# Designing a minibinder against a Moraxellaceae AIG2-like domain

The target is a gamma-glutamylcyclotransferase AIG2-like domain-containing protein from Moraxellaceae.

Target sequence: MHTPNALFVYGTLAPNRPNHHIMTPIAGGEWVSAYAFGELLPNGFGASLGYPALIPADDGQKVQGFIFTSDELADHWDRLDDFEGVGYDRVIITAYLQTGESVTAYVYALADKDIKRFRQV

Starting binder: ITEEDRRIEKALQQILPAEDIQKIKEKAARFVKRVEGIDVSPSEIAVIAIVKEPDGRYAVAIKWVHNGREYTNHFYWNNDKLKASNPP

Every structure and outcome here comes from computation, with nothing measured in an assay.

## The C-terminal loop and the helices

Following S85R, the binder is predicted to bind about as tightly as the reference, our best design so far, which for now is the starting one. Ser85, in the binder's C-terminal loop, rests against target Phe45. Arginine only grazes Phe45 and its surroundings, and binder His74 loses touch with target Tyr51. We keep serine.

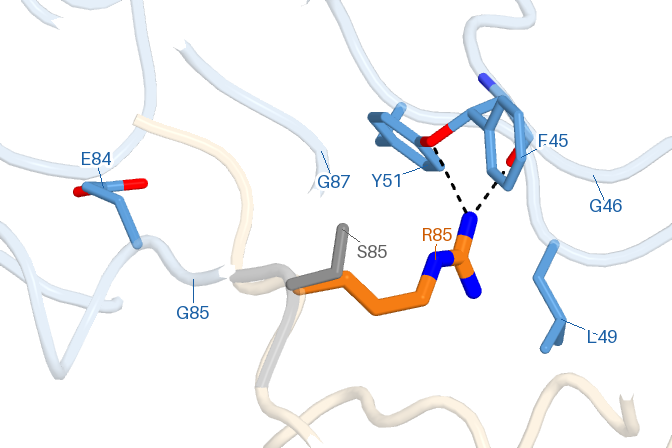
S85R, with the old side chain gray, the new one orange, and target residues including Phe45, Leu49 and Glu84 blue. Each close-up shows one of several predicted models, with close polar atoms joined by dashes; the text goes by what most predictions agree on, which may be fewer bonds.

In trial 2, the Q14P form is predicted to perform better than the reference. Neither glutamine nor proline at this position in the binder's first helix makes steady contact with the target, so the contacts don't explain the gain. Q14P joins the reference.

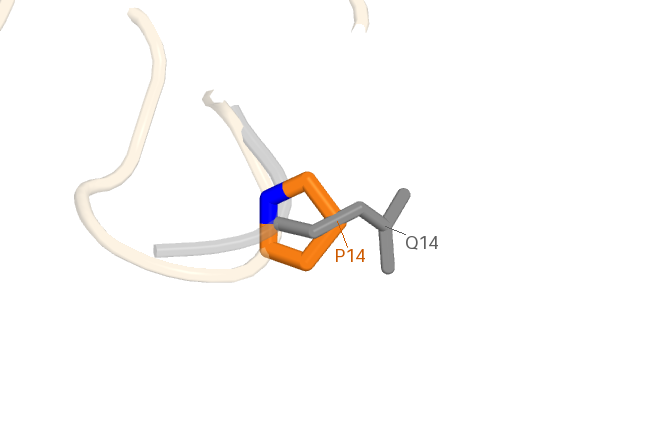
Q14P, with no target residue near enough to draw.

For trial 3, our model suggests that H74Y+A84S has little effect on recognition of the target. In the binder's third strand, Tyr74 keeps histidine's contact with target Leu49 but loses Phe45. Binder Ser84 retains alanine's backbone hydrogen bond to target Val86 and adds a bond to the backbone of target Asp82. Gains and losses may cancel, and the reference stands.

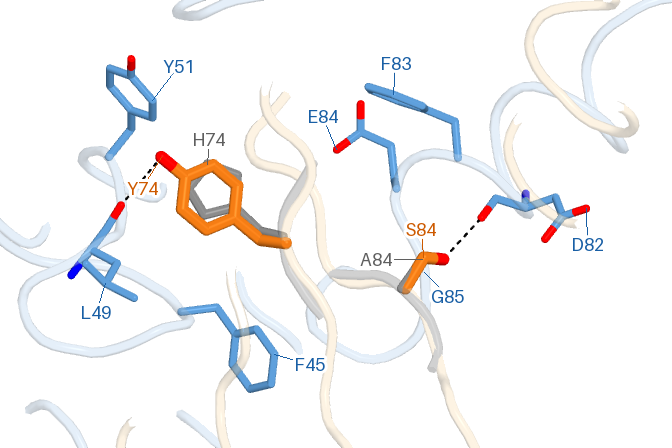
H74Y+A84S, near target Phe45, Leu49, Tyr51 and Asp82.

In trial 4, R34N+P87L+P88H in the binder is expected to lower affinity sharply. Look at what we remove. Binder Arg34 forms a salt bridge with target Asp82. The binder's Pro87 lies against target Thr12 and Tyr51, while its terminal Pro88 nestles among target Tyr10, Glu84, Tyr88 and Tyr108. The variant has no reliable docked structure, so we can't apportion blame, and we discard it.

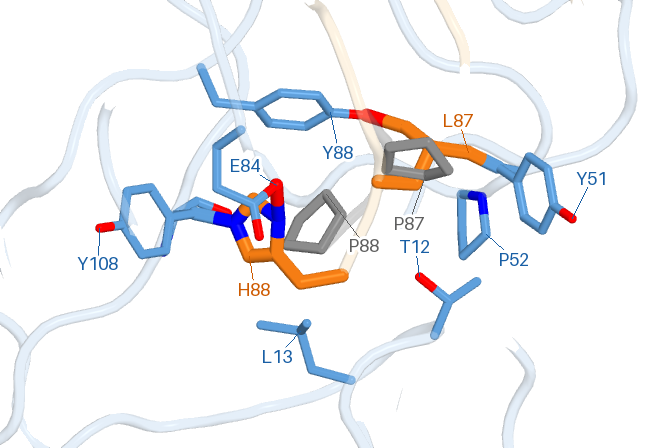
P87L and P88H, with target Thr12, Tyr51, Tyr88 and Tyr108.

Relative to the reference, E53D+N86L+P88Y makes a far poorer predicted binder in trial 5. Binder Glu53 normally pairs with target Arg117, and binder Asn86 hydrogen-bonds to the backbone of target Phe83 and Glu84. Aspartate has less reach, leucine has no polar side chain, and tyrosine is much bulkier than proline. Any of these could matter, but the model cannot place this variant with confidence.

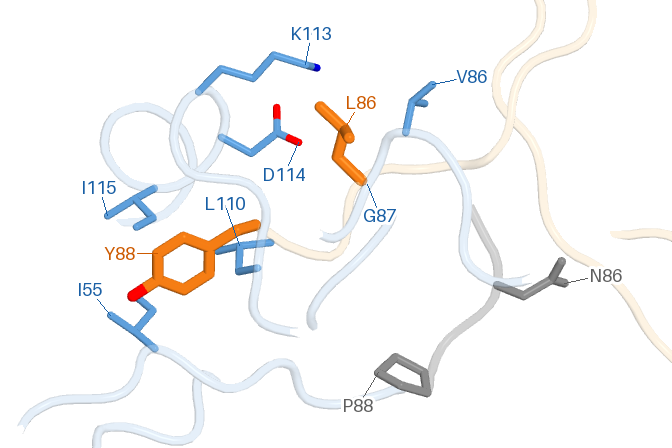
N86L and P88Y, laid onto the earlier design's pose, near target Val86, Gly87, Leu110 and Lys113.

## The sheet and its neighbors

Introducing Y76H in trial 6 is predicted to lower binding. Tyr76, in the binder's third strand, covers target Phe45 and Val86 and hydrogen-bonds to target Arg117. Histidine only brushes Val86, and the salt bridge from binder Arg57 to target Asp114 also disappears. The smaller, more polar ring probably cannot span this patch, so tyrosine stays.

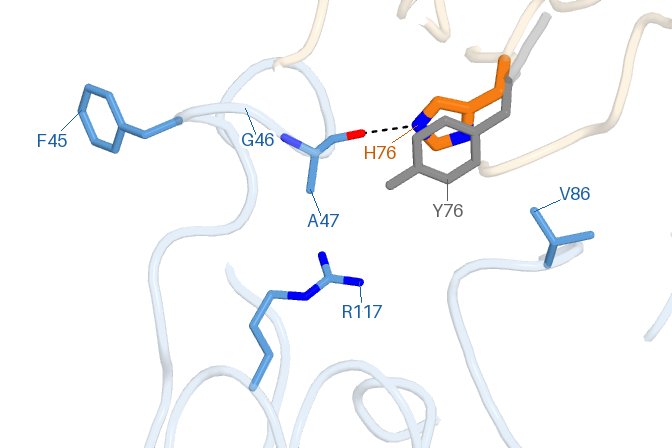
Y76H, beside target Phe45, Val86 and Arg117.

Following F31D+N73F+A84H in trial 7, the binder is expected to bind far less tightly. Phe31, in the binder's second helix, leans on target Phe83, whereas aspartate makes no lasting contact. Binder Phe73 now meets that ring more fully than asparagine did, and binder His84 adds contacts with target Asp82 and Gly85. But the binder's Glu53 loses target Arg117, and its Tyr76 loses target Val86. Replacing a hydrophobic contact with a charge may be costly, though this trial doesn't isolate it.

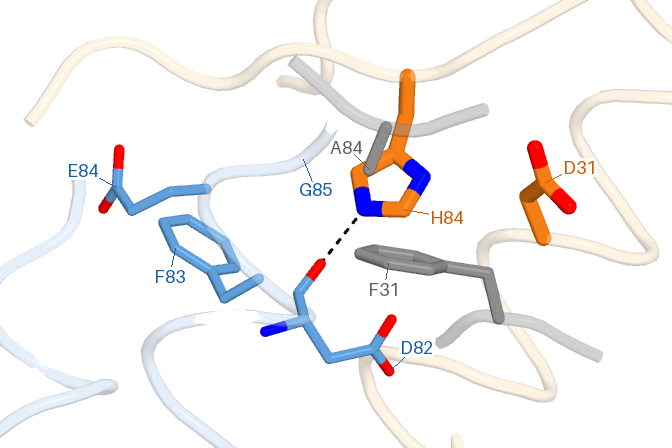
F31D and A84H, with target Asp82, Phe83, Glu84 and Gly85.

In trial 8, the S85Y form is predicted to perform worse than the reference. Where serine now only skims the surface, tyrosine presses against target Phe45, Gly87 and Tyr88 and hydrogen-bonds to the backbone of target Gly44. So more contact need not help. Since arginine is tolerated here, the trouble may be the rigid ring rather than size alone.

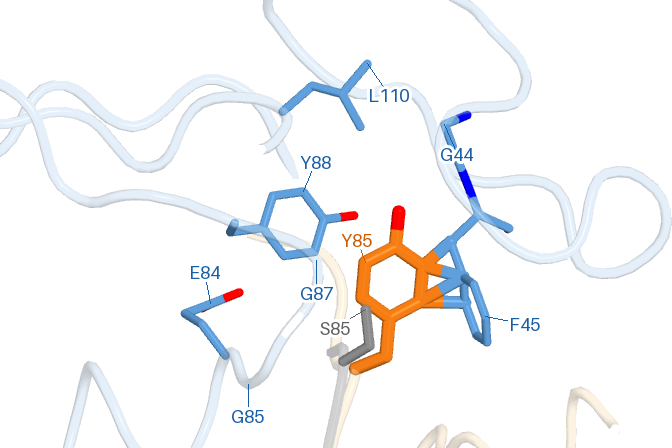
S85Y, among target Gly44, Phe45, Gly87 and Tyr88.

For trial 9, our model suggests that I62V leaves recognition essentially unchanged. This trims a methyl group in the binder's second strand, where neither side chain steadily touches the target. We keep isoleucine.

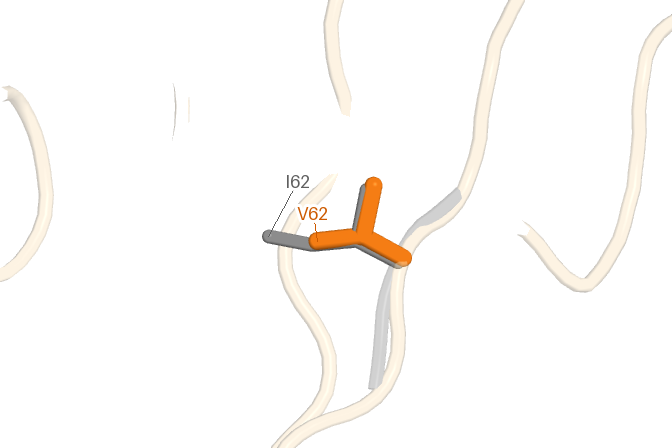
I62V, with no target residue close enough to show.

## The terminal residues and the strands

In trial 10, P87H in the binder is expected to lower affinity greatly. Histidine keeps the backbone hydrogen bond to target Thr12 and the contact with target Tyr51, and even bonds to target Tyr88. However, it no longer packs against Thr12, and farther away the binder's Arg57 and Tyr76 let go of target Asp114 and Val86. Proline's compact ring restricts the backbone and probably holds the tail in a shape that fits.

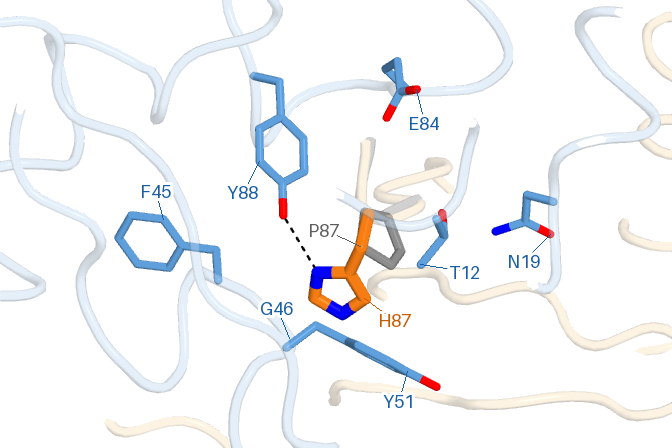
P87H, with target Thr12, Tyr51, Glu84 and Tyr88.

Relative to the reference, H74Y+P88I makes a much poorer predicted binder in trial 11. Binder Tyr74 adds target Tyr51 to histidine's partners. Binder Ile88 keeps proline's contacts and adds target Leu13, while the bridge from binder Glu53 to target Arg117 is lost. These local contacts hardly explain so large a drop. Because H74Y was tolerated alongside A84S, suspicion falls on losing the terminal proline.

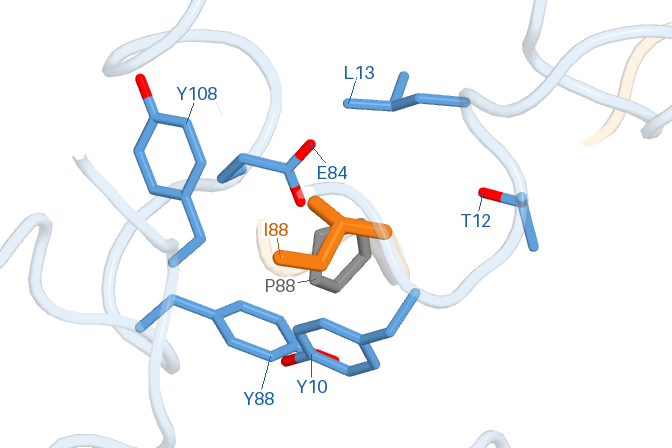
P88I, surrounded by target Tyr10, Leu13, Tyr88 and Tyr108.

Introducing Y71Q+Y76N+K83F in trial 12 is predicted to lower binding steeply. At binder position 71, a ring lying against target His21 gives way to a hydrogen bond. Binder Asn76 keeps target Phe45 but loses Val86 and Arg117, while the binder's new Phe83 touches target Val86 just as lysine did. Binder Arg69 also loses its bond to the backbone of target Pro18. Shrinking Tyr76 plausibly contributes, as in trial 6, and we keep none of these substitutions.

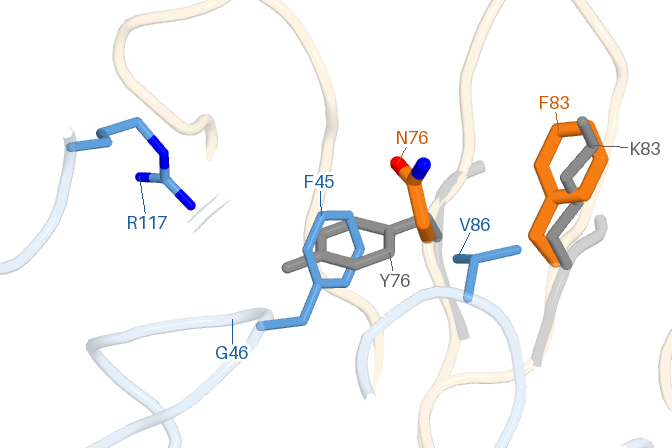
Y76N and K83F, near target Phe45, Val86 and Arg117.

## Around the target's Phe45 loop

Following A61I+T72S+N78Q in trial 13, the binder is predicted to bind more tightly. Ala61, in the binder's second strand, scarcely reaches target Leu49, but isoleucine sits against both Leu49 and Phe45. Binder position 72 still just grazes target Asn19, and position 78 stays clear of the target. The binder's second helix also gains contacts with target Asp82 and Phe83. Better hydrophobic filling is a plausible explanation, though the substitutions arrive together. We carry all three forward.

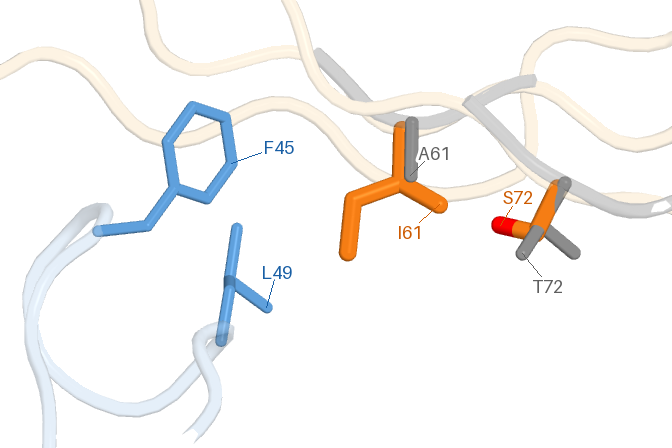
A61I and T72S, with target Phe45 and Leu49.

In trial 14, the I1M+W64Y form is predicted to outperform this new reference. Neither the binder's N-terminal residue nor position 64 in its second strand steadily contacts the target, before or after. Binder Val51 does settle against target Gly46, so the effect may be indirect. Both substitutions join the reference.

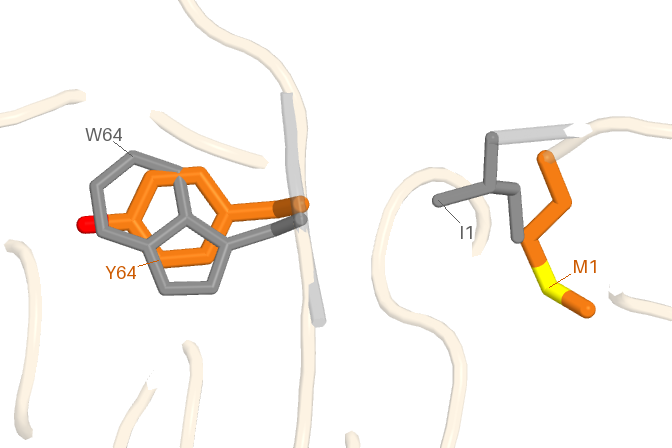
I1M+W64Y, with no target residue within drawing range.

For trial 15, our model suggests that I61A+H74Y hinders recognition. Back at alanine, binder position 61 loses target Phe45 and hardly reaches Leu49, although binder Tyr74 keeps Phe45 and adds target Tyr51. The binder's Val51 and Glu53 both lose target Gly46. Together with trials 3 and 13, this supports a role for Ile61 without proving it. The reference stands.

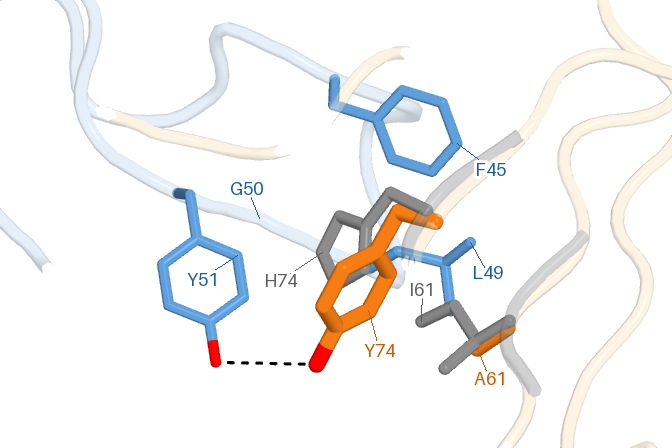
I61A+H74Y, beside target Phe45, Leu49, Gly50 and Tyr51.

In trial 16, E36N+E53K in the binder is expected to lower affinity. Binder Glu36 hydrogen-bonds to target His21 and touches Ile22 and Phe83, and the shorter asparagine keeps only Ile22. Binder Lys53 gives up glutamate's bonds to target Arg117 and Gly46 for one to the backbone of target Gly44. Packing around target Phe45 and Leu49 shifts too. A positive charge probably suits this basic neighborhood poorly, but either substitution could be responsible.

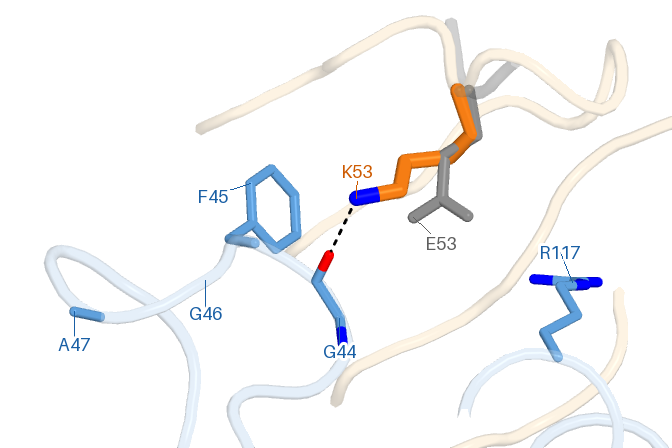
E53K, with target Gly44, Phe45, Gly46 and Arg117.

Relative to the reference, I61L+N86Y makes a far poorer predicted binder in trial 17. Leucine changes the branching of the side chain that meets target Phe45 and Leu49. Tyrosine replaces the small amide at binder position 86, which bonds to the backbone of target Phe83. No dependable complex emerges, as in trial 5, where Asn86 also changes. That hints at a need for asparagine, though neither trial tests it alone.

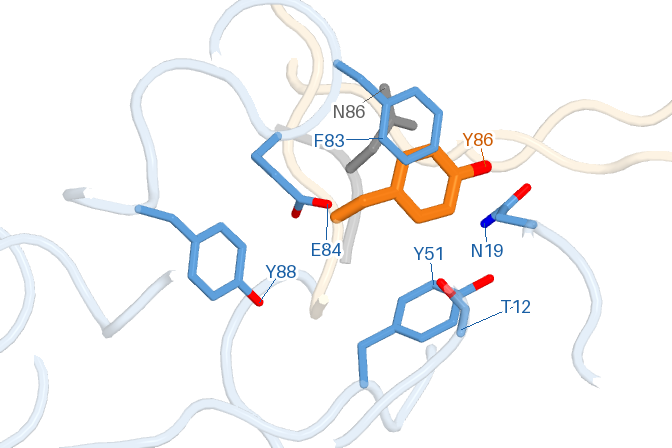
N86Y, near target Thr12, Tyr51, Phe83 and Glu84.

## What this target wants

The best design is the one from trial 14, carrying I1M+Q14P+A61I+W64Y+T72S+N78Q. It is predicted to bind far better than the start, with a confidently modelled interface.

Final binder: MTEEDRRIEKALQPILPAEDIQKIKEKAARFVKRVEGIDVSPSEIAVIAIVKEPDGRYAVIIKYVHNGREYSNHFYWQNDKLKASNPP

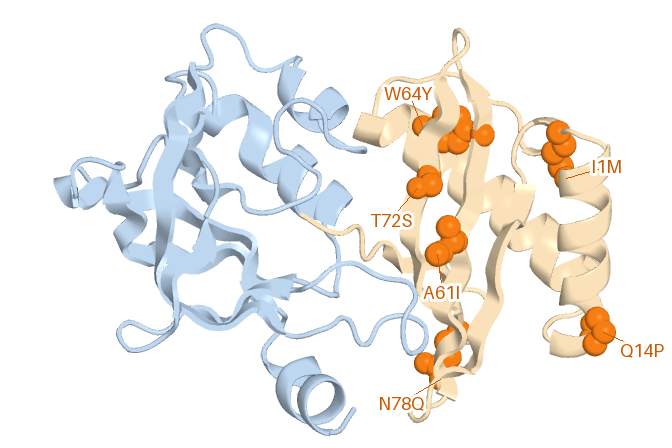
The final complex, with the target pale blue, the binder pale orange, and side chains that differ from the start as orange spheres.

Above all, the predictions favor keeping the binder's Asn86, Pro87 and Pro88. This tail hydrogen-bonds to the target's backbone and fits compact rings among its tyrosines. Every variant that alters it fares far worse, although only Pro87 is tested alone.

On the binder's sheet, they favor a long aromatic Tyr76 across target Phe45 and Val86, and probably a hydrophobic Ile61 against target Phe45 and Leu49. With less direct evidence, they favor the binder's hydrophobic Phe31 on target Phe83, its Tyr71 and Glu36 at target His21, and its salt bridges from Glu53, Arg57 and Arg34 to target Arg117, Asp114 and Asp82, respectively.

They argue against bulky replacements in the tail, tyrosine at binder position 85, a smaller residue at 76 and, tentatively, a positive charge at 53. Extra contacts alone are a poor guide, and some predicted gains come from positions that make no steady contact with the target.